Biochemist: The target is an HTH arsR-type domain-containing protein from Alphaproteobacteria. What part of its surface does our nanobody cover?

Target: MGCRPSMGSSMQPITPLWEAAEATSVKLRAYAQRQRLMILINLLHGELSVHQLDDATHIGQPALSQQLAMLRSAQLVDSRREAKHVIYSLANDEVRNCVKQIETMFFTA

Starting nanobody: DVQLQASGGGSVQAGGSLRLSCVASQNVSDFTALGWYRQVPGSQRERVALILAKQPQVAGSVEGRFTISRDNAKNSIYLQMNNLKPEDSAVYYCRASSLNDYWGQGTQVTVSS

The predicted pose of the binder on its target:
């Protein structure tokens, strides 16, 4: 017995709530991966170079670069060059607040 | 409403040790992250050590030399710094974080060769 999706949007009007929930779901998927969460939580506690992120997360290459690319594409992180290093940070205050809430809700002592 | 008081800085010759202390005005167990950061004039603050999810970690540049710890009974966070080098010279700031971030006032560490 397989699970088939119910009938599509032709049976449900596309409402403003439906569109907001879809957009939010897409954004939440960008957070919801173990390695990406480890990166985001570390960046909540200070800007870090790629080397420093690897030290803190132990993800290793090439996976670390791949996850950073995904986070940048999702606009969750920004980077800037500082001398010979690339420094990563959370993209904006909205993202910072979201990551902080995730930490306080789920990362208990 | 939360106060952090940093102390323990000073001048030391290379190879020496210092222990930084940071006393909080409330239980350090109330925070989700505790850390030490350092800053030289003209540079951004650098994360040196962090306790997150009860796991201590230190920056790679100080691994094997620095250790972060806490003492819940004394509401204190410590940074034990061994085998100090001139490049460790900076103002060191403690930080406690939960929904809000709280910073200590800083304590100067100066390492001479």
């Amino acid at each position: 017995m397989g699970c088939r999706p119910s009938m599509g949007s032709s049976m449900q009007p596309i409402t403003p709530l439906w569109e907001a929930a879809e957009a939010t779901s897409v954004k939440l998927r960008a957070y919801a991966q173990r390695q990406r969460l480890m990166i985001l939580i570390n960046l909540l506690h200070g800007e870090l170079s790629v080397h420093q992120l690897d030290d803190a997360t132990h993800i290793g290459q090439p996976a670390l670069s791949q996850q950073l690319a995904m986070l940048r594409s999702a606009q969750l992180v920004d980077s800037r060059r500082e001398a010979k290093h690339v420094i990563y940070s959370l993209a904006n205050d909205e993202v910072r607040n979201c990551v902080k809430q995730i930490e306080t809700m789920f990362f208990t002592a | 409403d939360v106060q952090l008081q940093a102390s323990g800085g000073g001048s030391v010759q290379a190879g020496g040790s210092l222990r930084l202390s940071c006393v909080a005005s409330q239980n350090v167990s109330d925070f989700t992250a505790l850390g030490w950061y350092r800053q030289v004039p003209g540079s951004q603050r650098e994360r040196v050590a962090l306790i997150l999810a009860k796991q201590p970690q230190v920056a790679g540049s100080v691994e094997g030399r620095f250790t972060i710890s806490r003492d819940n009974a004394k509401n204190s966070i410590y940074l034990q710094m061994n085998n100090l080098k001139p490049e460790d010279s900076a103002v060191y700031y403690c930080r406690a974080s939960s929904l809000n971030d709280y910073w200590g006032q800083g304590t100067q560490v100066t390492v001479s060769s």

Structural biologist: Mainly two helical stretches, one carrying Ile41, Asn42 and His45, the other Lys100, Glu103 and Thr104, plus the tail ending at Ala109. Numbering is sequential along each chain, with no antibody scheme. All structures and binding effects here are computed predictions, not measurements.

Biochemist: True or false: the nanobody mutant with K54R in CDR2, plus S97Y and L99S in CDR3, is predicted to outperform the start.

Structural biologist: True, and it becomes the incumbent, our best so far. Arg54 rests against target Ala109, as lysine did. Position 97 trades a hydrogen bond to target Lys100 for ring packing on His45, while position 99 leaves Thr104 and only grazes Lys100. Binder Asp101 loses its salt bridge, but Gln57 and Gly60 gain contacts. No single mutation can take the credit.

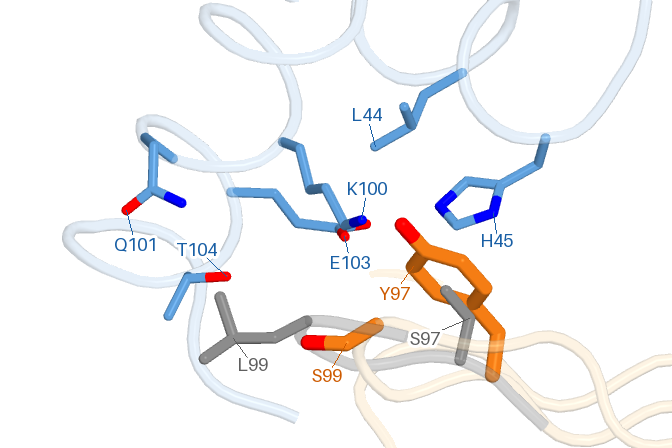
S97Y and L99S near target His45, Lys100 and Thr104, with old side chains gray, new ones orange and target residues blue. The close-ups each come from a single predicted structure, whose polar contacts are dashed; some don't hold up in repeat predictions, and the text doesn't count them.

Biochemist: Is F31Y in CDR1, with L52K in CDR2 and R95T in CDR3, likely to harm binding?

Structural biologist: Yes, likely very harmful, and no reliable pose emerges. Phe31 only brushed target Ala109, but Leu52 lay against Ile41, Asn42 and His45, and Arg95 hydrogen-bonded to His45. A charge at 52 and a shorter side chain at 95 could both undermine that patch.

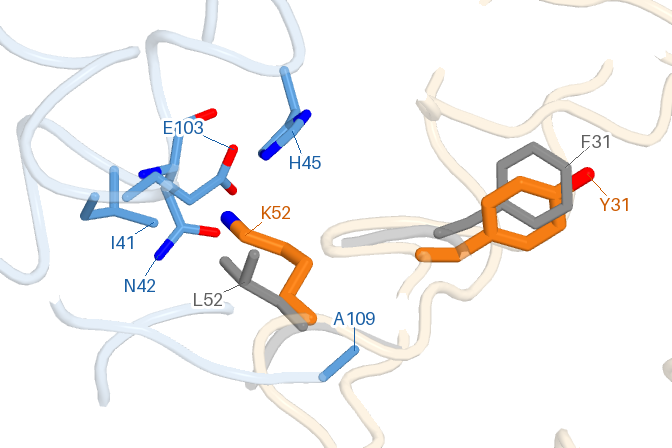
L52K and F31Y, laid onto the incumbent's pose, near target Ile41, His45 and Ala109.

Biochemist: In which direction does A33S in CDR1, with R54Q and Q55E in CDR2, push predicted binding?

Structural biologist: Sharply downward. Ala33 sat against target His45 and Arg54 against Ala109, while Gln55 had no lasting contact. The mutant cannot be placed with confidence, so the cause stays open.

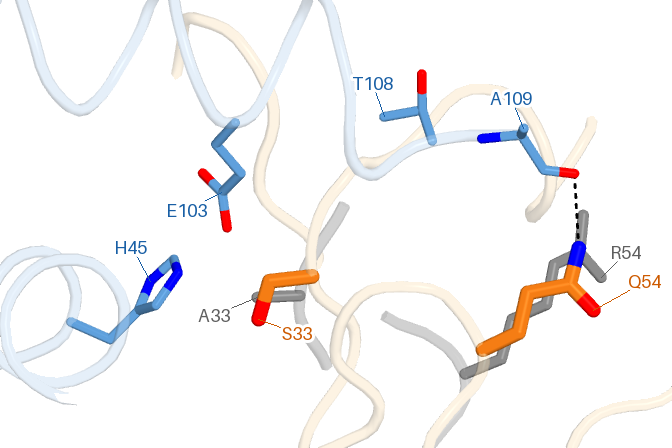
R54Q and A33S near target His45 and Ala109.

Biochemist: True or false: T32S in CDR1 with Q57R in CDR2 is expected to beat the incumbent.

Structural biologist: False, it should fall far short, and its pose is uncertain. Thr32 hydrogen-bonded to target Glu103 and packed against it, and Gln57 touched Ala56. Serine keeps a hydroxyl whereas arginine adds length and charge, but this pair cannot separate their effects.

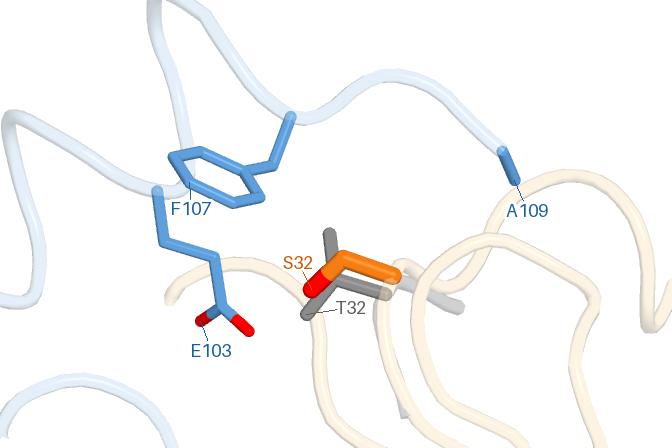
T32S near target Glu103 and Ala109.

Biochemist: Is A33R with L52A likely to hurt?

Structural biologist: Yes, the predicted loss is large, with no dependable pose. Both original residues touched target His45. Arginine may crowd it, while alanine gives up most of leucine's nonpolar surface.

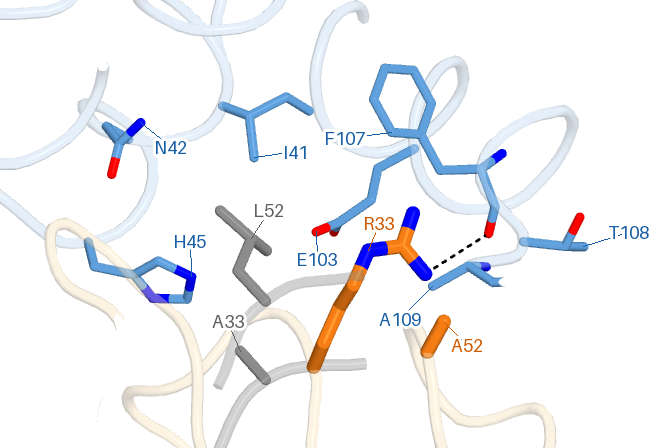
A33R and L52A near target Ile41, Asn42 and His45.

Biochemist: Which way does A53Y in CDR2, with S98W in CDR3, move predicted binding?

Structural biologist: Strongly upward, giving a new incumbent. Ala53 merely skimmed target Phe107 and Thr108; tyrosine packs against Ile41 and Phe107 and hydrogen-bonds to Glu103. Ser98 had no stable partner; tryptophan covers Glu103, Thr104 and Ala109. Binder Tyr97 also gains a bond to Glu103, though Arg47 loses its bonds to target Asn42. The two rings probably fill space that small residues left empty.

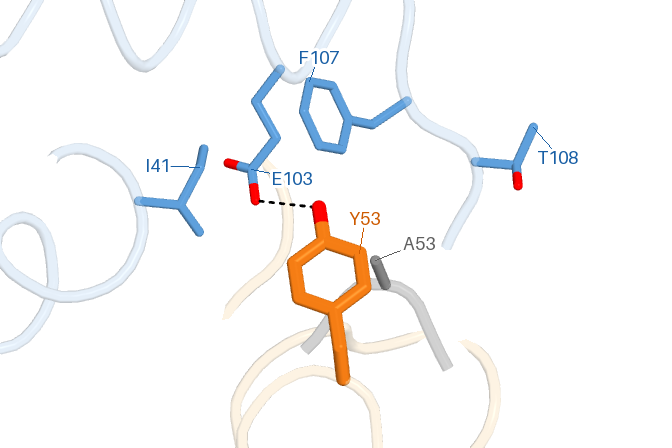
A53Y near target Ile41, Glu103 and Phe107.

Biochemist: True or false: R95N alone is predicted to outperform that incumbent.

Structural biologist: False, it would underperform. Arg95 lies against target His45 and hydrogen-bonds to it, whereas asparagine holds no contact. It is polar too, but presumably too short.

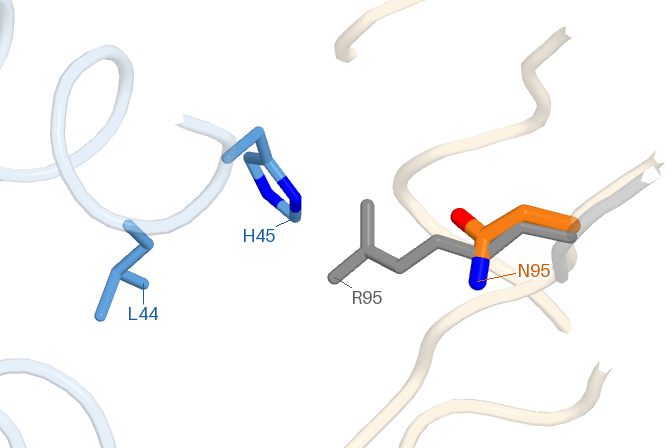
R95N near target Leu44 and His45.

Biochemist: Is W98M likely to be harmful?

Structural biologist: Yes, likely harmful. Tryptophan's spread over target Glu103, Thr104 and Ala109 shrinks to a faint touch on Ala109, and a new bond from binder Ser99 to target Thr104 doesn't compensate. That suggests the broad ring matters beyond being hydrophobic.

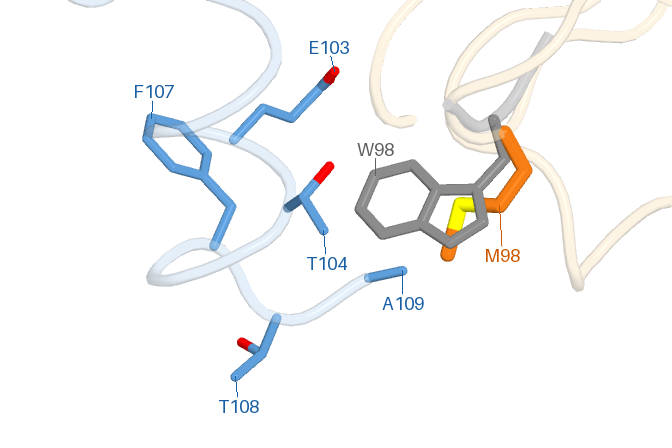
W98M near target Glu103, Thr104 and Ala109.

Biochemist: Where do L52P, Y53E and Y97S together take predicted binding?

Structural biologist: Far downward, leaving no credible pose. Leu52 covered the patch around target His45, and both tyrosines bonded to Glu103. Proline may distort CDR2, glutamate would bring like charge toward Glu103, and serine removes a ring. Any of these could contribute.

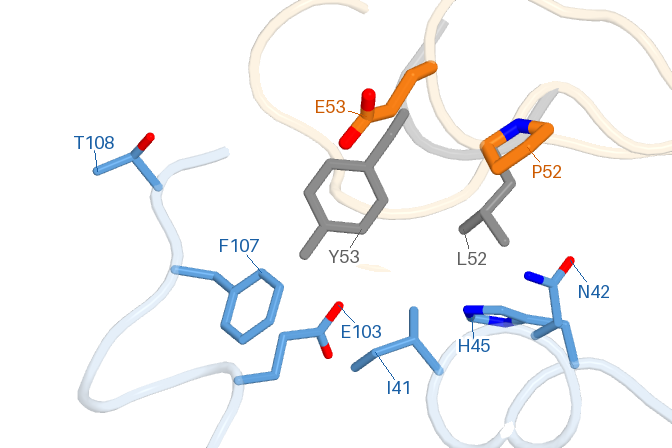
Y53E and L52P, laid onto the incumbent's pose, near target Ile41, His45 and Glu103.

Biochemist: True or false: L52V with Q57H should improve on the incumbent's modelled binding.

Structural biologist: False, it comes out weaker. Valine keeps target Asn42 and His45 but loses Ile41, perhaps for lack of reach. Position 57 exchanges a hydrogen bond to Asn42 for packing on Ala56. Binder Arg47 and Gln55 gain bonds, while framework Tyr37 loses one to the target's His45 backbone.

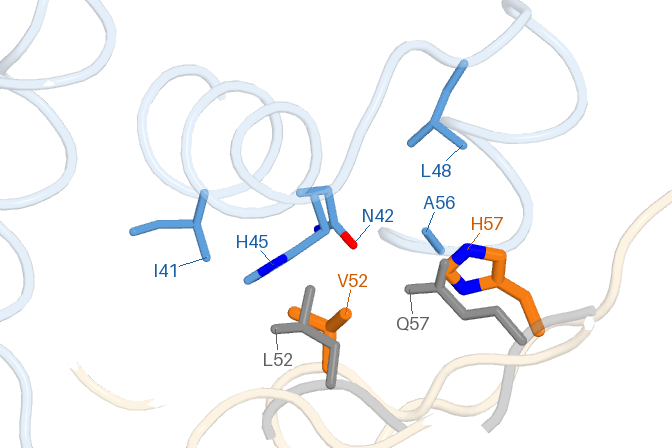
L52V and Q57H near target Ile41, Asn42, His45 and Ala56.

Biochemist: Is D30F in CDR1, paired with R95N, likely to damage binding?

Structural biologist: Yes, a decline is expected. Phenylalanine, like aspartate, hardly reaches target Ala109, and Asn95 again loses His45. Binder Ser99 also drops its backbone bond to target Lys100. The result resembles R95N alone.

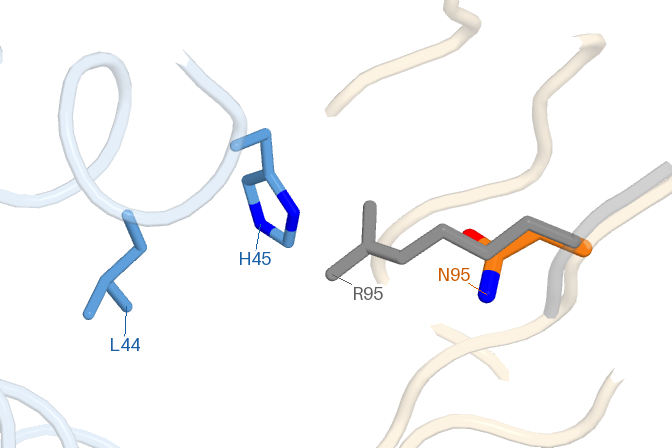
R95N near target Leu44 and His45.

Biochemist: In which direction does T32S by itself push predicted binding?

Structural biologist: Upward, so this mutant becomes the incumbent. Serine keeps the hydrogen bond to target Glu103 but gives up threonine's packing on Ala109. Binder Arg54 now bonds to that alanine's backbone, and Trp98 reaches target Phe107. Losing a methyl may let these neighbours settle closer. This casts suspicion on Q57R in the earlier pair, although the background differed.

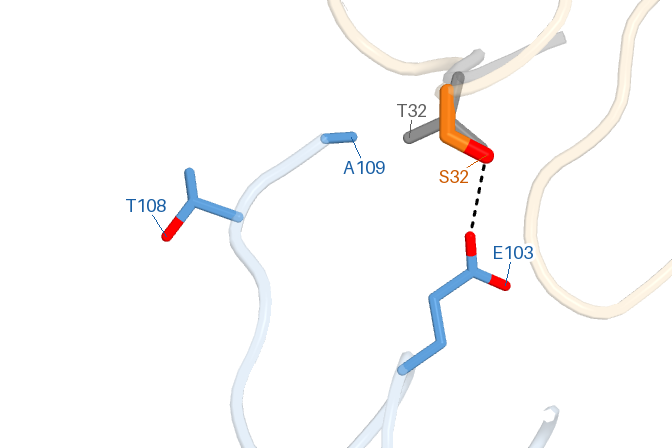
T32S near target Glu103, Thr108 and Ala109.

Biochemist: True or false: Y53W with S99T is predicted to bind better still.

Structural biologist: False, much worse. Trp53 still bonds to target Glu103, but loses Ile41 and picks up Thr108. Thr99 retains the backbone bond to target Lys100. Binder Tyr97 loses Glu103, Trp98 loses Phe107, and Arg47 loses the His45 backbone. The bigger ring may displace its neighbours, though S99T could share the blame.

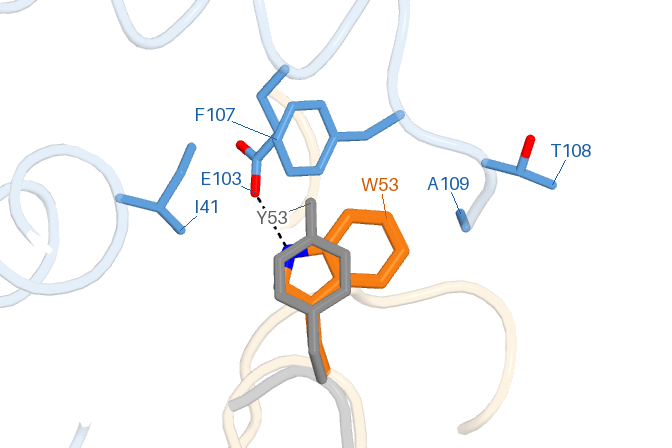
Y53W near target Ile41, Glu103 and Phe107.

Biochemist: Is S32L likely to be detrimental?

Structural biologist: Yes, a severe drop is predicted. Leucine packs against target Glu103 and Ala109 but cannot supply serine's hydrogen bond. Binder Ala33 and Arg47 lose His45, and Trp98 loses Glu103. With serine ahead of threonine and leucine far behind, this position seems to want something small with a hydroxyl.

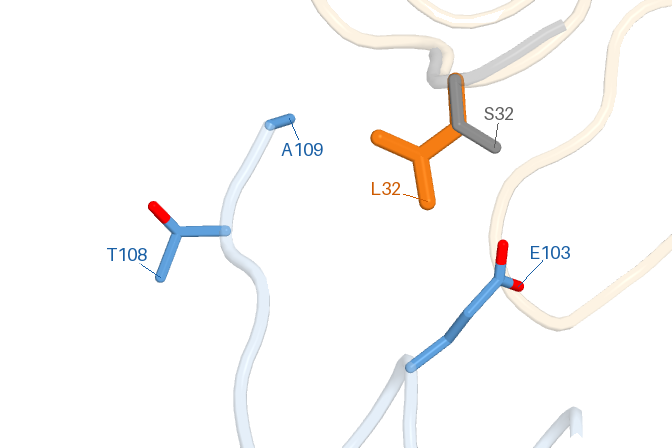
S32L near target Glu103 and Ala109.

Biochemist: Which way does Y97S alone shift predicted binding?

Structural biologist: Downward. Tyrosine lies against target His45 and Lys100 while bonding to Glu103; serine just grazes His45. Binder Trp98 gains Thr108 without making up the loss. The ring apparently bridges the two helical stretches and carries its hydroxyl farther than serine can.

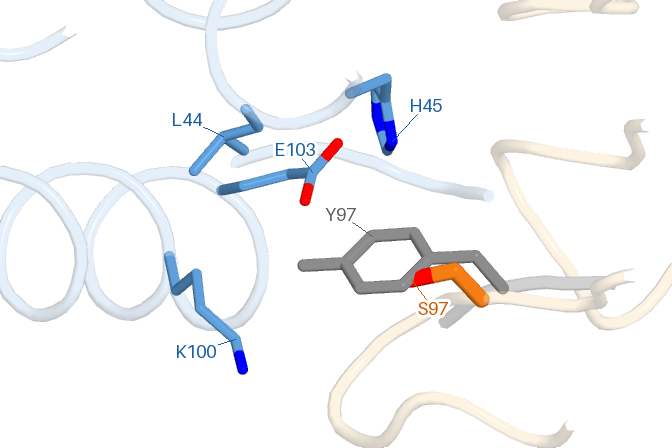
Y97S near target His45, Lys100 and Glu103.

Biochemist: True or false: A33Y with Y97H is expected to outperform the incumbent.

Structural biologist: False, it should trail by a wide margin. Both new rings touch target His45, but His97 misses Lys100 and Glu103. Binder Leu50 loses His45, and Gln57 its bond to Asn42. Crowding at 33 and shorter reach at 97 are both plausible causes.

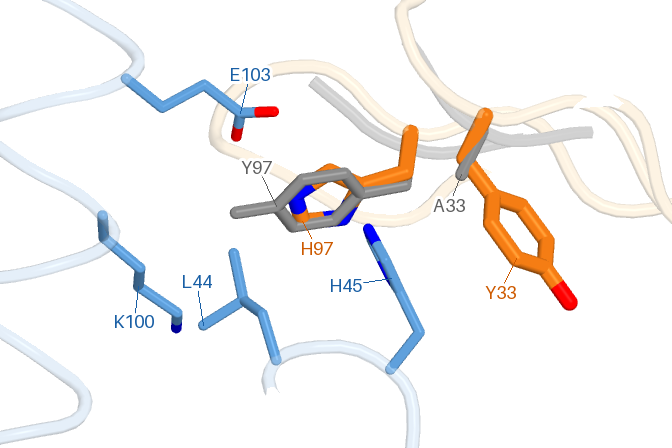
Y97H and A33Y near target His45, Lys100 and Glu103.

Biochemist: Which design comes out best overall?

Structural biologist: The one carrying T32S, A53Y, K54R, S97Y, S98W and L99S. It is predicted to bind far better than the start, with a confidently modelled interface.

Its sequence: DVQLQASGGGSVQAGGSLRLSCVASQNVSDFSALGWYRQVPGSQRERVALILYRQPQVAGSVEGRFTISRDNAKNSIYLQMNNLKPEDSAVYYCRAYWSNDYWGQGTQVTVSS

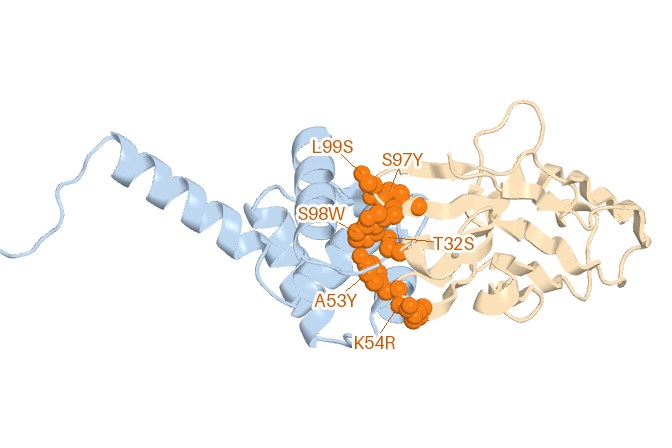
The final complex, with the target pale blue, the binder pale orange and side chains that differ from the start as orange spheres.

Biochemist: So what does this target want from a binder?

Structural biologist: The predictions favor surrounding target His45 and Glu103. At His45, the binder uses small Ala33, nonpolar Leu50 and Leu52, and long Arg95, with framework Arg47 bonding to the backbone. At Glu103, it offers hydroxyls from Ser32, Tyr53 and Tyr97. Those tyrosines also reach across to the target's Ile41 and His45, while the broad ring of binder Trp98 covers Thr104, Phe107 and Ala109.

The predictions argue against a bulky nonpolar residue at binder position 32, a shorter side chain at 95, and giving up the rings at 97 or 98. More tentatively, since these changes came only in combinations, avoid enlarging Ala33 or replacing Leu52, Tyr53 or Gln57.